# Substitutions in a minibinder against a 4'-phosphopantetheinyl transferase domain-containing protein

The binder covered an exposed β-strand edge and the largely hydrophobic surfaces beside it on its target, a 4'-phosphopantetheinyl transferase domain-containing protein. All structures and binding outcomes here were computed predictions, and none was measured.

Target sequence: MEQWLELPSEAITFISAPGLAPRLMIDGLPEPGFSISHEAGFSLAAVNLNGALGVDLMQVQPVPDWQVVARDYLGPDVGARLRDVSETMRPVAFARAWCEREAFLKLHGRELGEWIEVGQLEGVGIEVELGTNMVGVVALKWPRCVALSRQVSSDSVIAFQ

Starting minibinder, 73 residues: MNVFARHEILERIDDDKVLYEEYFYRLTDEGRFIGIGREVFIVEADEEENERLFLENFGRFIARVLEAERASQ

Predicted complex (target, then binder):
Amino acid sequence: MEQWLELPSEAITFISAPGLAPRLMIDGLPEPGFSISHEAGFSLAAVNLNGALGVDLMQVQPVPDWQVVARDYLGPDVGARLRDVSETMRPVAFARAWCEREAFLKLHGRELGEWIEVGQLEGVGIEVELGTNMVGVVALKWPRCVALSRQVSSDSVIAFQ
Amino acid sequence: MNVFARHEILERIDDDKVLYEEYFYRLTDEGRFIGIGREVFIVEADEEENERLFLENFGRFIARVLEAERASQ
């Protein structure tokens, strides 16, 4: 297969380096948003030509120390919500919350840090359908969400991105 | 435009090879994911090589989507 015949309509280059977020370049276009995540034999990658995004995957499993982790990394509101769900539902609720946090950090180009230092991050998370034991979230910024969110409930904001 | 790829190991064929699936999506303005492509491969059971293949296939898919958008203008 001739490489120049496969590539020249749009030259697309993935750039990675240790310790740095991966990047995607498309010749002739502004740098798009790009995010990738790997977990338990799954990968999810995403591109947004219109701005930043973040994606994350998380395997659903029990987290015995979820209270400490939520206090230190997810914030008091999330911690309270996790406390209110049943023990049976908590692993999936934790995975969703953690996955959304990680996706939001990627959306903002931030490394994981304690809640007291990083705080709340702007964005909307959309769940990716991945089956029974895996959670995926895509995080996007407001412009598309705001146009739809004033007409519907907060849950519906996710549906209209 | 938002496009996505997911891959999953479907089956281990032997010690050296796996069957894996790469699935391609769009995100609609309504916030739904729509599958728009699927490819299945027999590849080496090597995480680094699988990652490289995953990204190469995603790059080709992005190029095809961009070509299709230009052709529709």

In the starting model, the binder's first strand paired with the target's edge strand, with backbone hydrogen bonds joining binder M1, V3, A5 and H7 to target L49, V47, A45 and S43, respectively. The binder's helix lay against a surface that included target I12, F14, F34 and I36, while binder L27 and F33 met a patch around target I126. Each variant was made from the best design so far and compared with it. All substituted positions belong to the binder.

## 1. Positions 29 and 33

The first variant combined D to K at position 29 with F to I at position 33. Binder D29, in a loop, had formed a salt bridge with target R144, and F33, in the third strand, had rested against target I126, V128 and V138. Predicted binding was essentially unchanged, and the starting design was kept. K29 only grazed target W142, and I33 retained just target I126, suggesting that the lost contacts were dispensable in this setting.

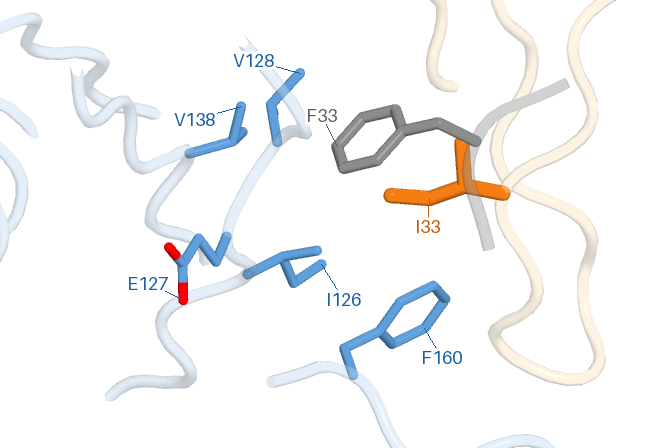
F to I at position 33, with the old side chain in gray, the new one in orange, and target residues including I126, V128 and V138 in blue. Only one of the repeated predictions is pictured each time, with dashes for its possible hydrogen bonds; only those that persist from model to model count as bonds in the text.

## 2. Positions 8 and 59

E to R at position 8 was paired with G to S at position 59. Binder E8, in the first strand, had lain against target F42, while the helix residue G59 had scarcely reached target I12 and F14. No clear predicted gain or loss followed, and neither substitution was retained. R8 still met target F42, and S59 contacted target I12 and F14. The binder shifted, however, and contacts lost elsewhere along the helix may have offset the new ones.

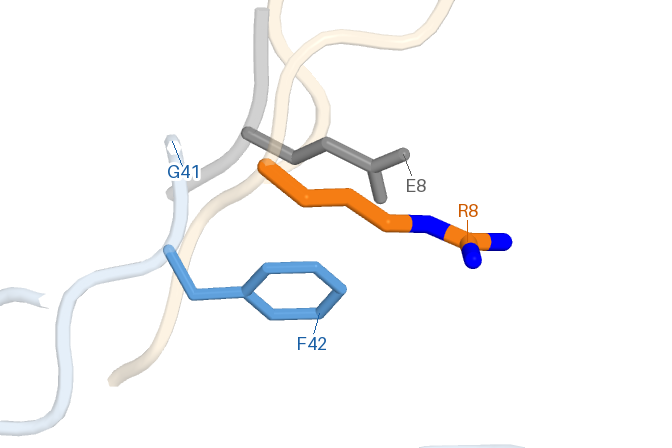
E to R at position 8, beside target G41 and F42.

## 3. Positions 30 and 51

This variant carried E to M at position 30, a loop site that had brushed target F160, and E to F at position 51, a helix site that had contacted target H38. It produced a large predicted loss and was set aside. The binder could no longer be placed reliably on the target, so the contacts offered no explanation, and neither substitution could be singled out.

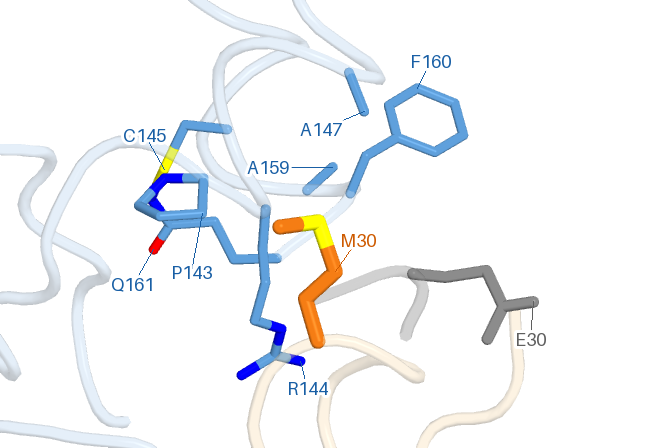
E to M at position 30, with the variant overlaid on the earlier design's pose near target R144, C145 and F160.

## 4. Positions 4 and 23

The substitutions were F to L at position 4 and Y to R at position 23. Binder F4 had extended from the first strand onto target A46 and V138, whereas Y23, in the second strand, had no consistent target contact. The result was a predicted gain, and the variant became the best design so far. In a shifted pose, L4 lightly touched target A45 and A46, and R23 grazed target L130. These sparse contacts did not explain the gain or show which substitution supplied it.

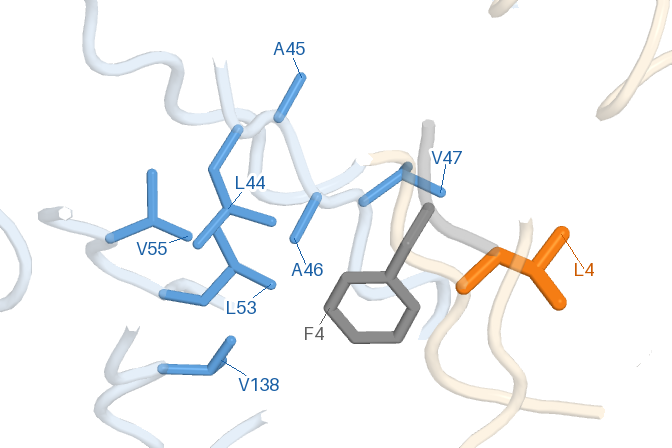
F to L at position 4, near target L44, A45, A46 and V138.

## 5. Positions 33 and 58

F to I at position 33 was combined with F to I at position 58. Binder F33 had covered target I126, V128 and V138, and the helix residue F58 had sat against target F34, A45, A46 and V47. A predicted loss followed, so both phenylalanines stayed. The binder moved, leaving I33 only marginally in contact and I58 against target F14. Because I33 had been tolerated in the first variant, removal of the ring at position 58 was the likelier cause.

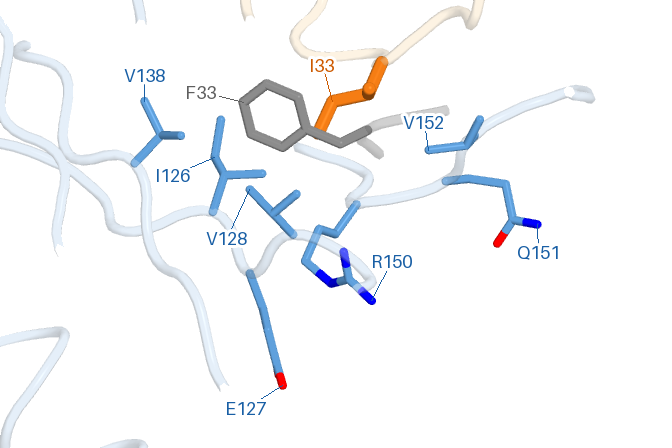
F to I at position 33, with target I126, E127, V128 and V138.

## 6. Positions 53 and 58

L to A at position 53 altered a helix residue with no stable target contact, while F to L at position 58 replaced the ring lying against target F34 and A45 through V47. The pair gave a predicted loss and was dropped. The pose shifted, and L58, like I58 before it, contacted target F14 instead. A smaller, branched side chain probably could not reach across to the edge strand as phenylalanine did.

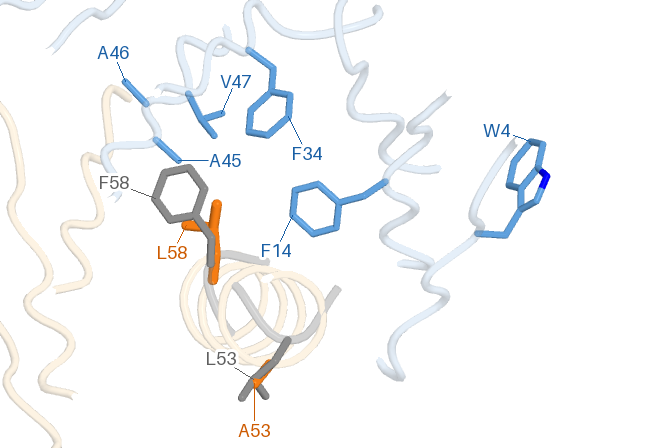
F to L at position 58 and L to A at position 53, with target F14, F34, A45, A46 and V47.

## 7. Positions 8 and 52

The next variant joined E to D at position 8 with R to E at position 52. Binder E8 had made glancing contact with target G41 and F42, and the helix residue R52 had no regular partner on the target. The predicted loss was large, and neither change was kept. No dependable binding pose emerged. The added negative charge or aspartate's poor fit to β-strands might have contributed, but the cause remained unresolved.

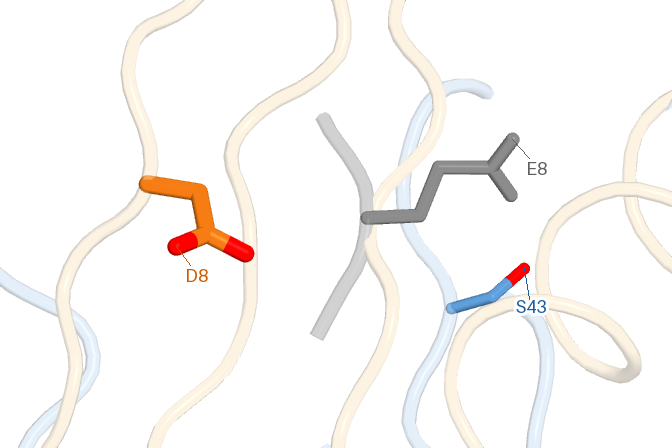
E to D at position 8, with the variant superimposed on the earlier design's pose near target S43.

## 8. Position 59

G to L at position 59 was tested alone. The glycine had only skimmed target L7, I12 and F14. This substitution brought a predicted gain and was carried forward. L59 reached target L24, and as the binder shifted, its R60 gained a hydrogen bond to the backbone of target W4 while its E51 lost one to target H38. Leucine probably filled hydrophobic space that glycine left open and serine was too small to fill, and it may also have steadied the helix.

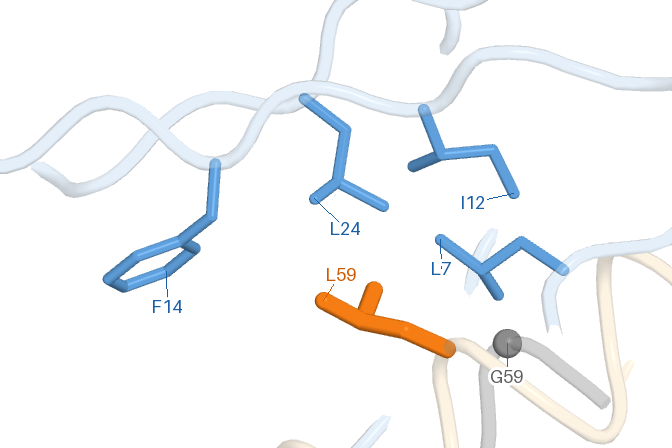
G to L at position 59, among target L7, I12, F14 and L24.

## 9. Position 66

L to V at position 66 shortened a helix side chain that had leaned on target I26. Predicted binding stayed about level, and leucine was retained. V66 still met target I26, and the repositioned binder gained contacts along its helix while losing the one between its L4 and target V138. Either aliphatic side chain appeared to serve here.

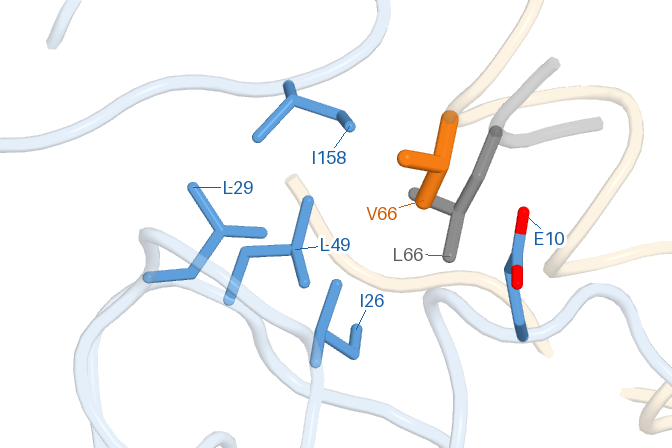
L to V at position 66, near target I26, L29 and L49.

## 10. Positions 7 and 63

H to R at position 7 accompanied A to L at position 63. Binder H7 had lain against target S43 and hydrogen-bonded to it, and the helix residue A63 had touched target L7. A predicted gain made this the best design so far. R7 preserved the interactions with target S43, including the backbone pairing, while L63 and L59 both now contacted target I12. Binder L4 and R60 gave up some interactions. Fuller hydrophobic cover of target I12 was a plausible reason for the gain, although the two substitutions were not separated.

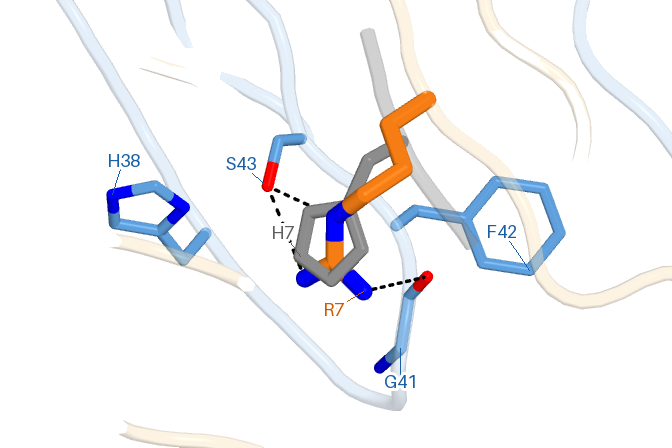
H to R at position 7, with target H38, G41, F42 and S43.

## 11. Position 31

G to Y at position 31 placed an aromatic ring in the third strand, where glycine had lightly touched target I126 and W142. The variant was rejected after a large predicted loss. The binder adopted a different pose, in which Y31 made no lasting target contact. Glycine may have allowed a backbone turn or a close approach that tyrosine could not.

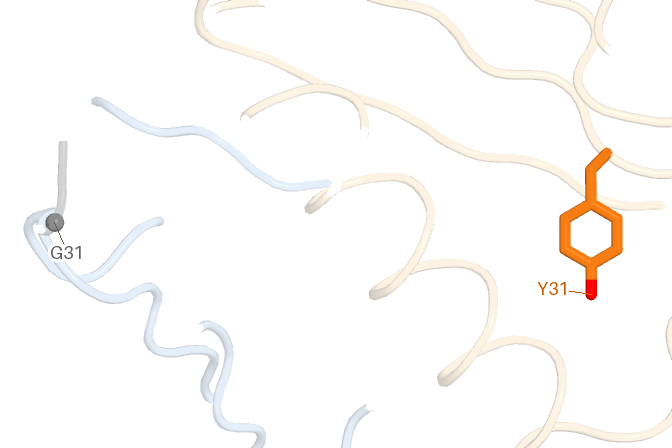
G to Y at position 31, with the old binder overlaid on the new pose and no target residue close enough to be drawn.

## 12. Position 54

F to Y at position 54 added a hydroxyl to a helix residue nestled against target I36, S43, L44 and A45. It caused a large predicted loss, and phenylalanine stayed. Y54 kept most of these neighbors but exchanged target L44 for H38. So modest a change in contacts did not account for the size of the loss. One possibility was that the site could not accommodate a partly buried polar group.

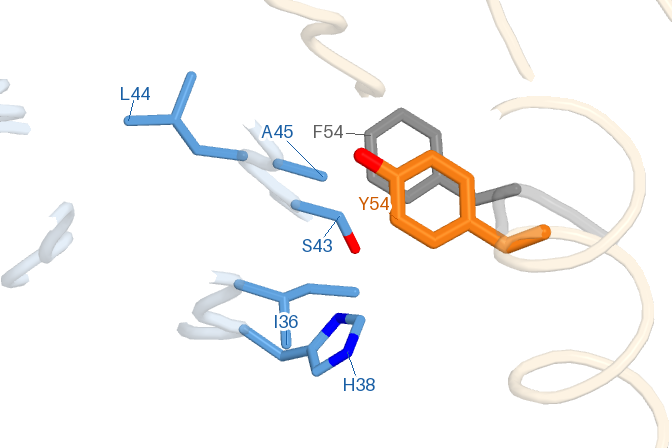
F to Y at position 54, among target I36, H38, S43, L44 and A45.

## 13. Positions 7 and 51

This variant introduced R to F at position 7 and E to H at position 51. Binder R7 had hydrogen-bonded to target S43, and E51 had rested on target H38. Together the changes yielded a predicted loss and were discarded. In a shifted pose, F7 contacted target F42, L57 and L130 without bonding to S43, and H51 had no steady partner. Binder N2 also replaced M1 opposite target L49. Disturbed strand pairing may have been responsible, though position 51 could also have contributed.

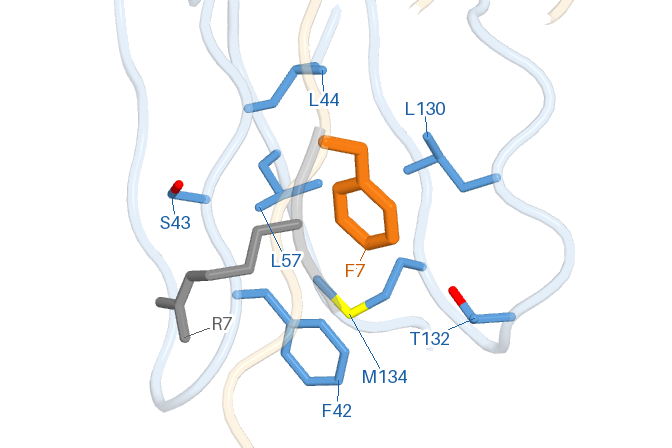
R to F at position 7, with target F42, S43, L57 and L130.

## 14. Positions 3 and 58

V to G at position 3 came with F to M at position 58. Binder V3 had paired through its backbone with target V47, and F58 had contacted target F34 and A45 through V47. The outcome was a predicted loss, leaving the best design so far in place. G3 kept the backbone bond, but M58 missed target F34, and the shifted binder lost a hydrogen bond from its R7 to target S43. Both a more flexible strand and the missing ring were plausible causes.

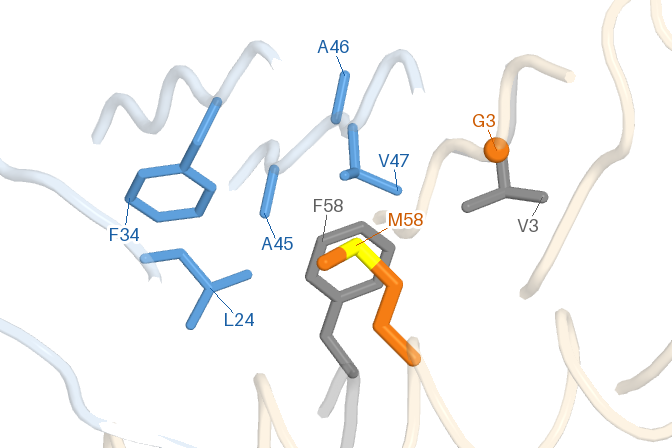
F to M at position 58 and V to G at position 3, with target F34, A45, A46 and V47.

## 15. Position 23

R to H at position 23 changed a residue that by then had no persistent contact with the target. The prediction showed little difference, and arginine remained. H23 was equally uninvolved, consistent with a position outside the working interface.

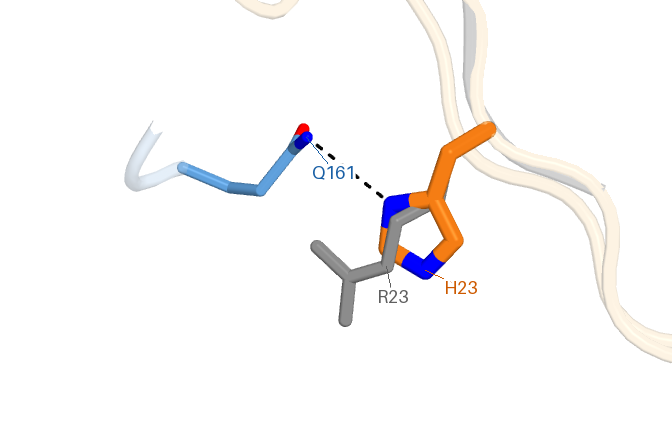
R to H at position 23, with target Q161.

## 16. Positions 8 and 56

Two charges were reversed, by E to R at position 8 and E to R at position 56. Binder E8 had contacted target F42, and the helix residue E56 had grazed target W4. There was no appreciable predicted change, and the variant was not adopted. R8 stayed against target F42, while R56 just reached target L5 and L7. Neither site appeared to depend strongly on a negative charge.

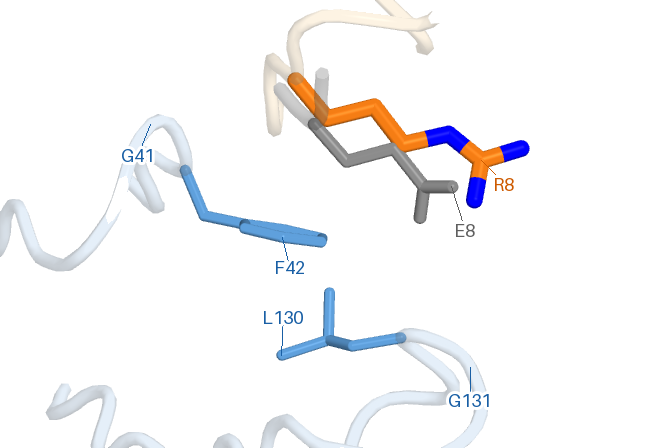
E to R at position 8, near target G41, F42, L130 and G131.

## 17. Positions 29 and 54

D to E at position 29 was made alongside F to N at position 54. Binder D29 had brushed target W142 and V146, while F54 had fitted against target I36, S43, L44 and A45. A large predicted loss ruled the variant out. E29 remained peripheral, N54 made only faint contact with target H38 and S43, and binder R7 lost a hydrogen bond to target S43. Since lysine had been tolerated at position 29, exchanging the ring at position 54 for a small polar group was the more probable cause.

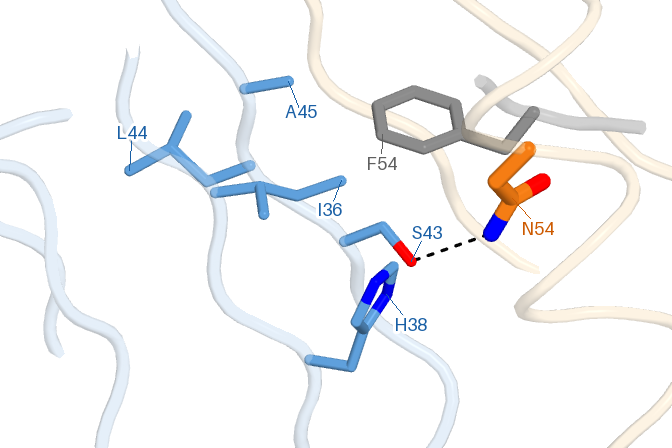
F to N at position 54, with target I36, H38, S43, L44 and A45.

## The best design and what the target favored

Variant 10 was the best overall, with a large predicted gain over the start and a confidently modelled interface. It carried F to L at position 4, H to R at position 7, Y to R at position 23, G to L at position 59 and A to L at position 63.

Final sequence: MNVLARREILERIDDDKVLYEERFYRLTDEGRFIGIGREVFIVEADEEENERLFLENFLRFILRVLEAERASQ

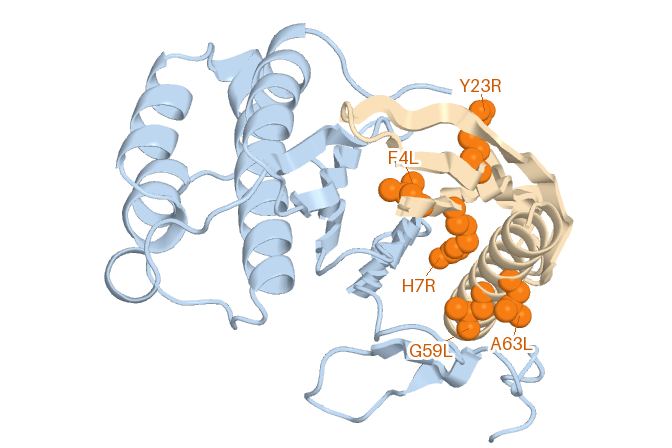
The whole final complex, with the target in pale blue, the binder in pale orange and the side chains that differ from the start as orange spheres.

The predictions favored a binder whose positions 1, 3, 5 and 7 paired with the target's edge strand, with arginine or histidine at position 7 hydrogen-bonding to target S43. On the helix, they favored phenylalanine at position 54, where even tyrosine brought a large predicted loss, and at position 58, where every replacement fared worse, though always alongside a second substitution. Leucine at position 59 gave the only predicted gain traced to a single change, and it joined binder L55, I62, L63 and L66 in an aliphatic face over target I12, F14, L24 and I26. Positions 23, 29, 33 and 56 appeared more permissive, as did position 66 for valine and position 8 for arginine.

The predictions argued against polar groups at position 54, non-aromatic side chains at position 58 and a bulky replacement for glycine at position 31. Less certainly, because the evidence came from paired substitutions, they also disfavored replacing binder E51 or R52 and making changes that could loosen the first strand's pairing with the target.